Client: My target is a DUF3616 domain-containing protein from Lyngbya aestuarii: MRGFAIILEIEVEETKPGVLALKPIEKDGQLYRKHFIELDGLGIRELFLHDGDLIILGGPTMDLNGAMRVFRLKNIEKRTEEMIYWQESKHLEVMFDLPIKVGTDKAEGIAHFPCLGQSDSVLIVYDSPAPERRPNGNELLADVFRLKSES

The starting binder is this nanobody: QVKLEESGGGLVQAGGSLRLSCAASERPDSIGFVAWFRQAPGAEREFVAVISWSGGNTYYADSVKGRFTISRDNAKVTVYLQMNNLKREDTAVYFCAVLGRDSEHASLNEFDYWGQGTQVTVSS

The two are predicted to dock like this:
């Protein structure tokens, strides 16, 4: 059964050097905010914050094979209440699909990778890579994608 | 403008079942999400369940997960809440609410359209 993807937002405070505690962030002293994200049935595989936006690697939930896709959730740092996000809204953008082989190329990592010129880019690494990504026994090809900022 | 009408509330024994319906009196141009909320006497309104209209994705509050099921009938523009194994704590006025796909509101507390509510009372 498909569900929403969920992000828990928390705030922390340092109660003494090196010790963190959660702060109340919502009504009734709740220590988190839940944000509901419609990723067309995909789950969150990995995420990172970039310029106030949340970059999300979406992929099949559980043991299913299927599409893997990168999303941008805009302006996540400016929210003050629990939210619901969907693709047709101004808040959630589909960036691109990953060029994967069915049954292989399980994307397991995404990170900001700005070292190819000045453009914003991300690095994708794969678990169980397709044969084309292993040109030699000791090498593994990864992908770098530009984050299109046309909006 | 969309008007929502809840029905199916009533008195039921603990452990029993009840099915709520939420019907639109007019078809909205685009339905994004339909949710159920409830408000017990003296309490704040709380989220119960949500369904996305086009994809059928669902989410449930922890207090009702496994006991309640939200579903939809596209042809009738109707959303249902099947409530099983009801407890006294489920006693509340239940509201359905709609969030349009083009809505400027994206907050769980700021749905575009709200029904008038239907009373559910669970007796011991």

Where do they meet?

Consultant: The target offers a hydrophobic surface including F4, F36, I84 and W86, bordered by charged residues such as R2, E38, E81 and E88. The binder's CDR2 loop faces target F4 and E38, its CDR3 runs along target E81 to E88, and its CDR1 contributes F33. Numbering is sequential along each chain, with no antibody scheme. Every structure, gain, loss and tie here is computed rather than measured.

Client: What does F33L in CDR1 do?

Consultant: It ranks higher and becomes the current lead. Phenylalanine touches target F4, E38, I84 and W86, while leucine keeps only I84 and W86. Some neighbouring packing is lost too, but binder E104 gains a backbone hydrogen bond to target H91. A smaller hydrophobic residue may let the loops settle more comfortably.

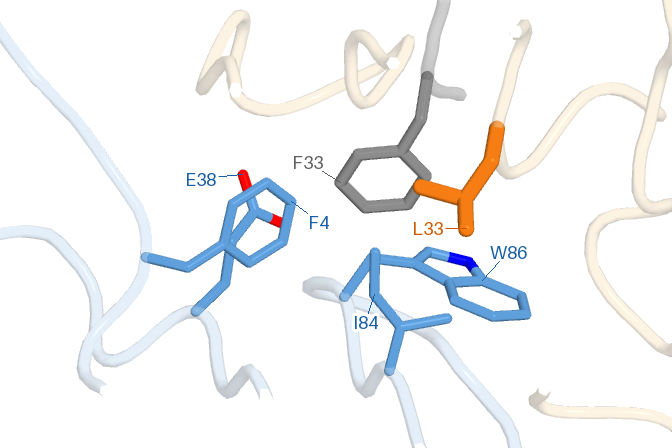
F33L, with the old side chain gray, the new one orange, and target F4, E38, I84 and W86 blue. In every panel, a dashed line is a polar contact in that particular model; only those that persist from model to model count as bonds in the text.

Client: How about S52N and S54V in CDR2, with L99K in CDR3?

Consultant: The ranking is about level, so none is kept. N52 retains serine's hydrogen bond to target E38 and adds one to E88. Binder position 54 stays at the fringe, and K99 lies against target W86 as leucine does. The extra bond brings no net gain in this combination.

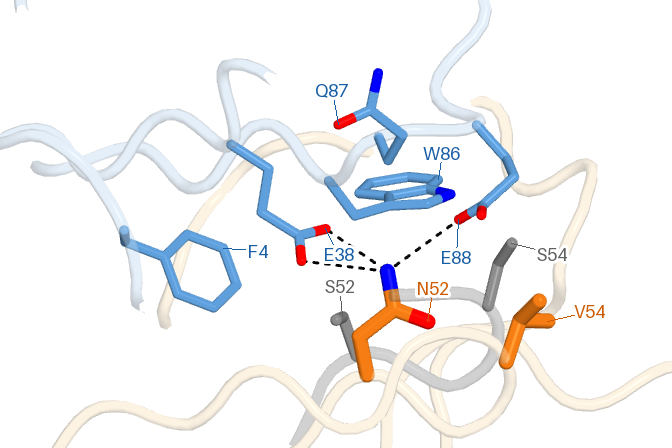
S52N and S54V near target F4, E38, W86, Q87 and E88.

Client: And G55R and N57E in CDR2, with S103T in CDR3?

Consultant: That is a poorer predicted binder, and we drop it. Where glycine makes little contact, R55 forms a salt bridge with target D40 but approaches the positive R2. E57 loses asparagine's hydrogen bond to target E38 and sits beside the acidic E38 and D40. T103 trades a backbone bond to target H91 for contact with W86. Repulsion may outweigh the new contacts, though no single change is isolated.

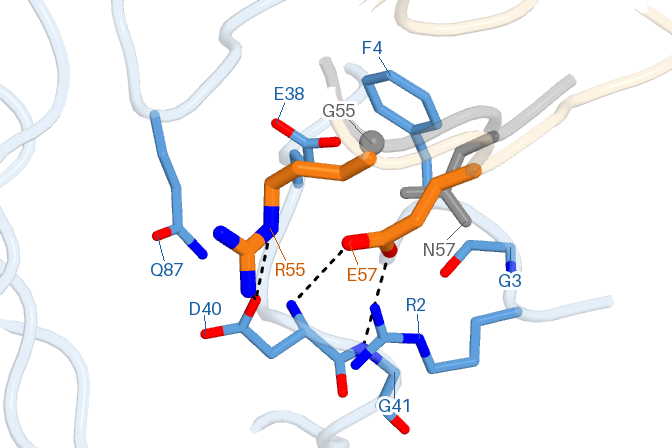
N57E and G55R near target R2, F4, E38, D40 and Q87.

Client: What about L99K alone?

Consultant: The modelled interaction gets stronger, making this the current lead. Both side chains rest on target W86, lysine presumably through its long hydrocarbon stem. Elsewhere, binder S54 gains a hydrogen bond to target E88, and binder R101 and S103 engage target W86. The benefit may come through these neighbours.

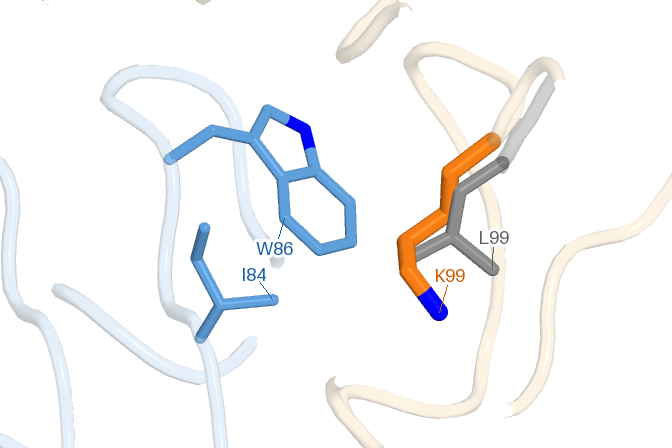
L99K beside target I84 and W86.

Client: Next door in CDR3, what does G100N do?

Consultant: It makes no clear difference, so glycine stays. Either residue only grazes target W86, leaving the added amide without an evident partner.

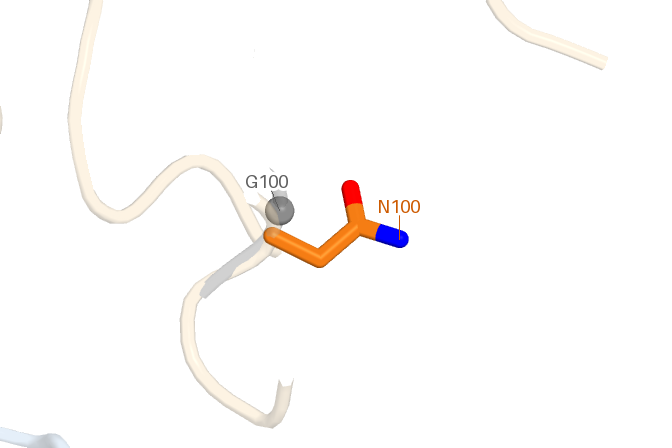
G100N, with no target residue close enough to draw.

Client: And K99M?

Consultant: The two rank about equally, and we keep lysine. Methionine also lies against target W86, suggesting that a long, unbranched side chain matters more here than positive charge.

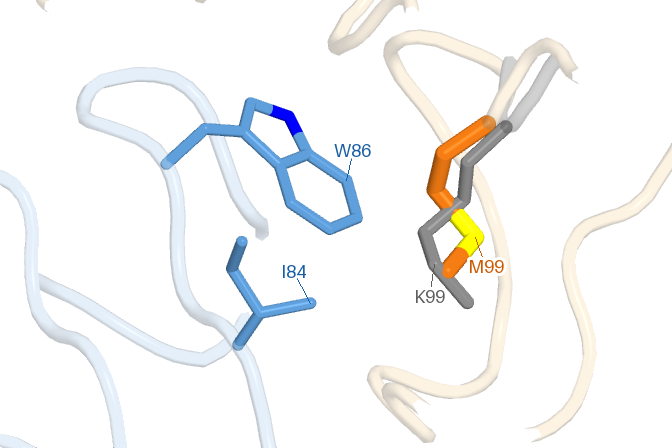
K99M beside target I84 and W86.

Client: What happens if L33F restores the original residue?

Consultant: It is expected to hurt, so leucine stays. The ring regains target F4 and E38, but binder V50 leaves target I84, and hydrogen bonds to target E88 and H91 disappear. The extra bulk seems to cost contacts elsewhere.

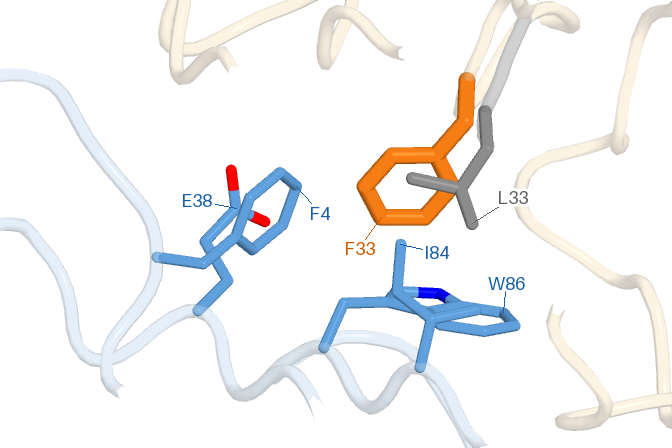
L33F among target F4, E38, I84 and W86.

Client: How does S52A fare in CDR2?

Consultant: It is roughly neutral and isn't adopted. Removing the hydroxyl removes a hydrogen bond to target E38, and binder N57 loses its bond to the same residue. Those bonds appear dispensable here, perhaps because water can replace them.

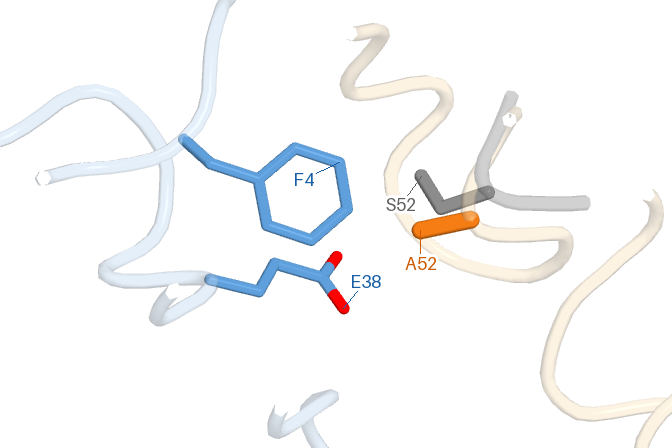
S52A near target F4 and E38.

Client: And V50I, at the start of that loop?

Consultant: The ranking holds steady, so valine remains. Both residues sit against target I84, and the extra carbon finds no new partner.

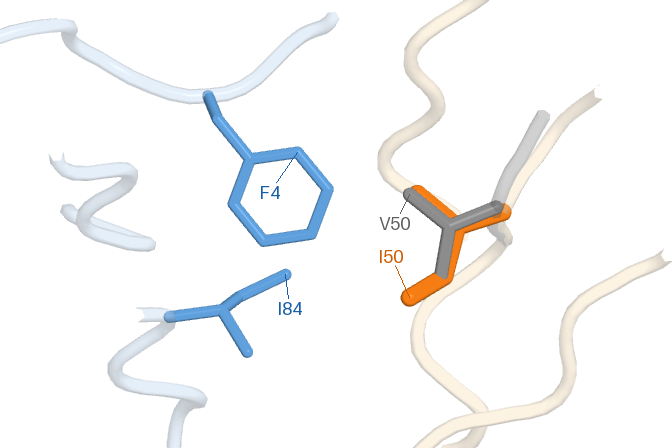
V50I near target F4 and I84.

Client: What does G55D do?

Consultant: The modelled interaction is essentially unchanged, and glycine stays. Aspartate reaches target E38, which glycine hardly contacts, but this brings two negative charges together. Packing and repulsion may cancel.

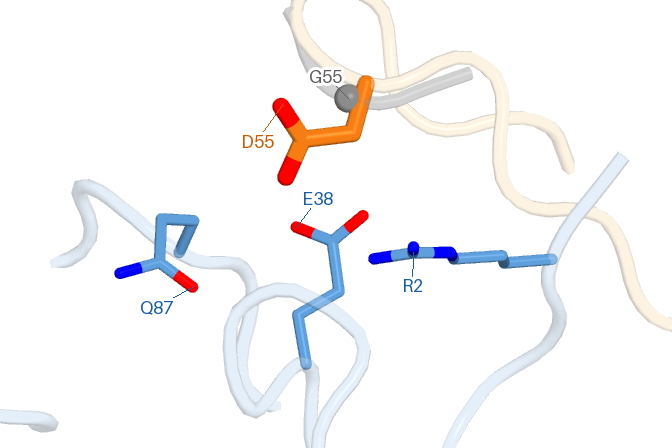
G55D near target R2, E38 and Q87.

Client: Suppose we combine S52I and G55Q with A106F in CDR3?

Consultant: That ranks far lower and is discarded. I52 replaces the hydrogen bond to target E38 with packing against F4, E38 and W86, while binder Q55 stays peripheral. F106 keeps its backbone bond to target I84 and extends beyond Y85 to S89 and H91. Meanwhile, binder R101 and S103 lose contacts with target W86. Added bulk may displace CDR3, but this step can't show which change is responsible.

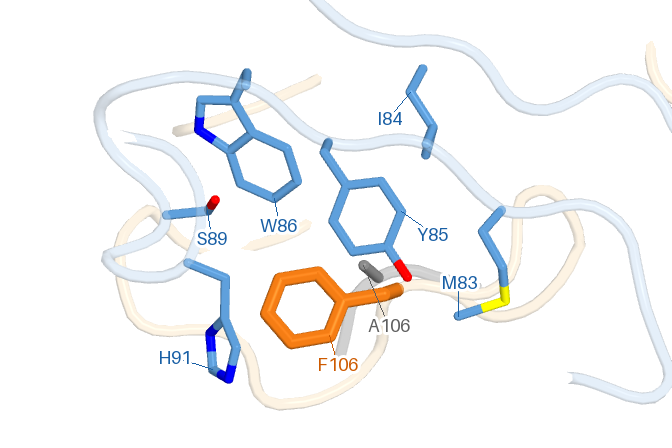
A106F near target I84, Y85, S89 and H91.

Client: What about G55E?

Consultant: It comes out about even, so glycine is retained. Glutamate gains a salt bridge and a backbone hydrogen bond with target R2, and touches E38 and Q87. Binder E104 loses its bond to target H91, but the contacts don't clearly explain the tie.

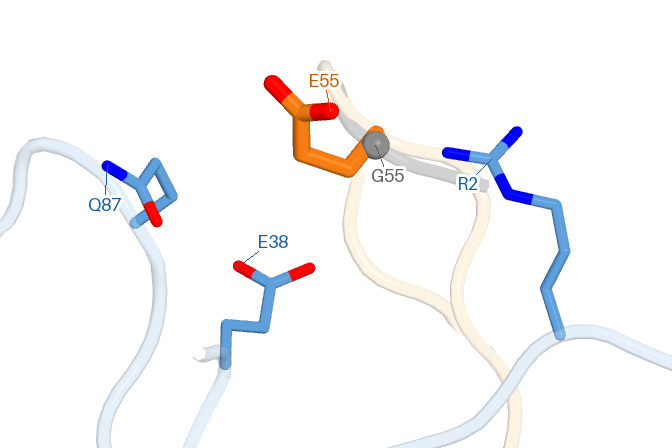
G55E near target R2, E38 and Q87.

Client: And N57S in CDR2, with H105N and E110N in CDR3?

Consultant: This is a better predicted binder, and all three enter the current lead. Serine keeps asparagine's contacts with target R2, G3, F4 and E38, including the hydrogen bond. Binder position 105 still only brushes target W86. E110N removes a negative charge near target E81, and binder L108 gains contact with target M83. Relief of repulsion is plausible, but the credit belongs to the set.

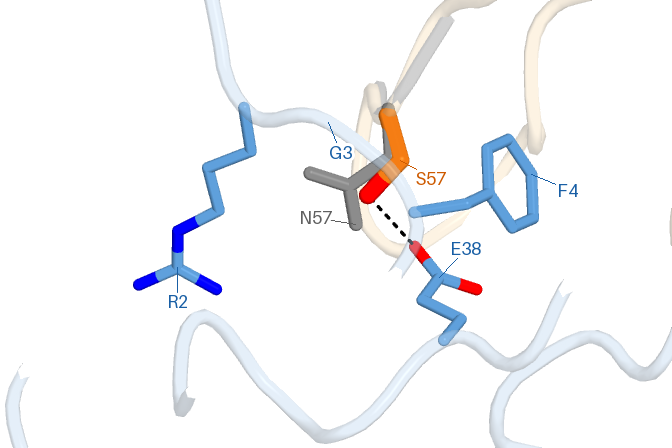
N57S beside target R2, G3, F4 and E38.

Client: How do L33F, S57G and S107R do, one in each loop?

Consultant: The modelled interaction gets much weaker, so none is kept. F33 again reaches target F4 and E38 as binder V50 leaves target I84. G57 gives up serine's packing and its bond to target E38, and binder T58 loses its backbone bond to target R2. R107 turns a hydrogen bond with target E81 into a salt bridge, which apparently can't compensate.

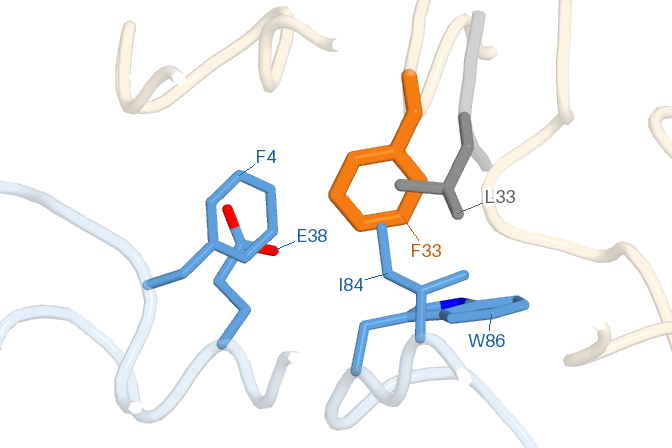
L33F among target F4, E38, I84 and W86.

Client: What about S57Q, with R101W and S107N in CDR3?

Consultant: Together they are expected to hurt, and the current lead stands. Q57 bonds to the backbone of target G41, but loses R2, G3 and the hydrogen bond to E38. W101 keeps the backbone bond to target W86 but loses contact with E88, an acid that probably suits arginine better. N107 preserves the bond to target E81. The losses at binder positions 57 and 101 could each contribute.

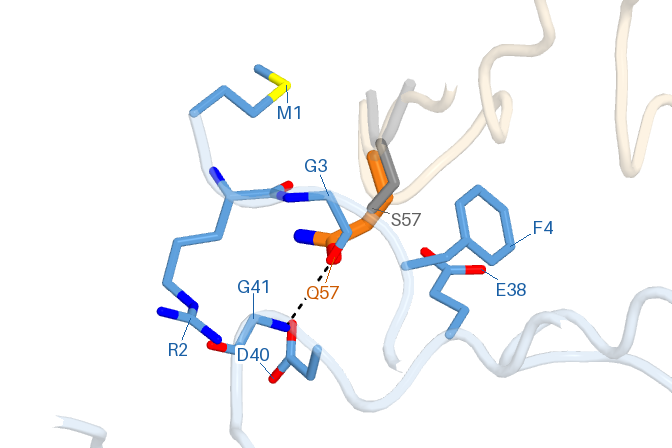
S57Q near target R2, G3, F4, E38 and G41.

Client: And L33F alone on this lead?

Consultant: It is a much poorer predicted binder, so we keep leucine. The ring adds target F4 to its I84 and W86 contacts. However, binder V50, S54 and S57 lose contacts with target I84, E88 and R2, respectively. This suggests that the larger residue shifts how CDR2 sits.

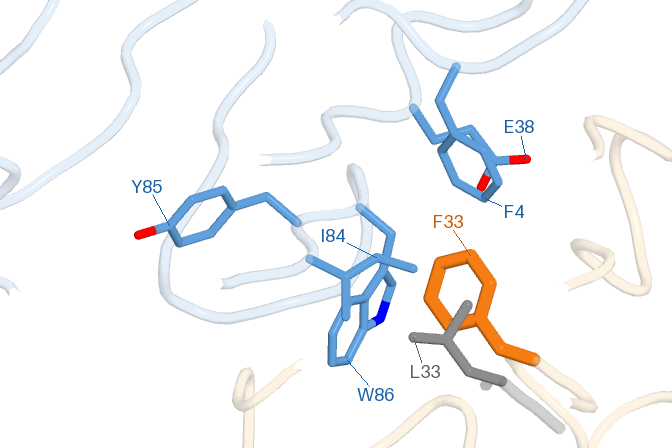
L33F near target F4, E38, I84, Y85 and W86.

Client: What do G32R and L33D in CDR1 do with S107R?

Consultant: They rank far lower and are set aside. R32 makes fuller contact with target W86 than glycine does, but D33 abandons leucine's packing against target I84 and W86. R107 touches target E81 and M83 without serine's hydrogen bond, and binder R101 loses its contacts with target W86 and E88. Putting a charge in a hydrophobic spot is a likely cause, though it isn't isolated.

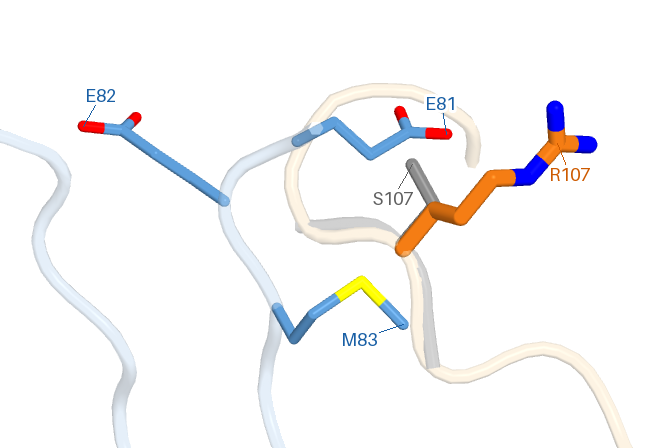
S107R beside target E81, E82 and M83.

Client: Which design is best overall?

Consultant: The one carrying F33L, N57S, L99K, H105N and E110N ranks far higher than the start, and its interface is confidently predicted. Its sequence is: QVKLEESGGGLVQAGGSLRLSCAASERPDSIGLVAWFRQAPGAEREFVAVISWSGGSTYYADSVKGRFTISRDNAKVTVYLQMNNLKREDTAVYFCAVKGRDSENASLNNFDYWGQGTQVTVSS

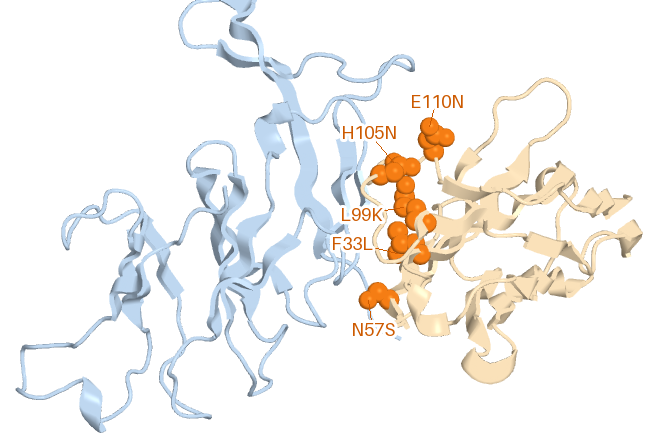
The whole final complex, with the target pale blue, the binder pale orange and the changed side chains as orange spheres.

Client: So what does this target want from a binder?

Consultant: The predictions favor a medium-sized hydrophobic residue at binder position 33, against target I84 and W86. Leucine beats phenylalanine in every direct comparison, despite touching less. At binder position 99, they favor a long, flexible chain over target W86, either lysine or methionine.

In the modelled CDR3, R101, A106 and L108 make backbone bonds to target W86, I84 and E82, respectively, and that leucine also covers target F36 and M83. Binder D102 pairs with target K90, and binder S107 bonds to target E81. A neutral residue at binder position 110 may suit that acid, though the evidence comes from a combined step.

In CDR2, valine or isoleucine at 50 meets target I84, and Y59 engages target K34 and F36. Small polar residues at binder positions 52, 54 and 57 fit the edge around target E38 and E88, although alanine is tolerated at 52 and nothing tried improves on glycine at 55.

The predictions argue against phenylalanine at binder position 33. Less certainly, because those changes come in groups, they disfavor acids at 33 or 57, tryptophan at 101, and bulky hydrophobic residues at 52 and 106. Judge each new contact by what it costs the rest of the interface.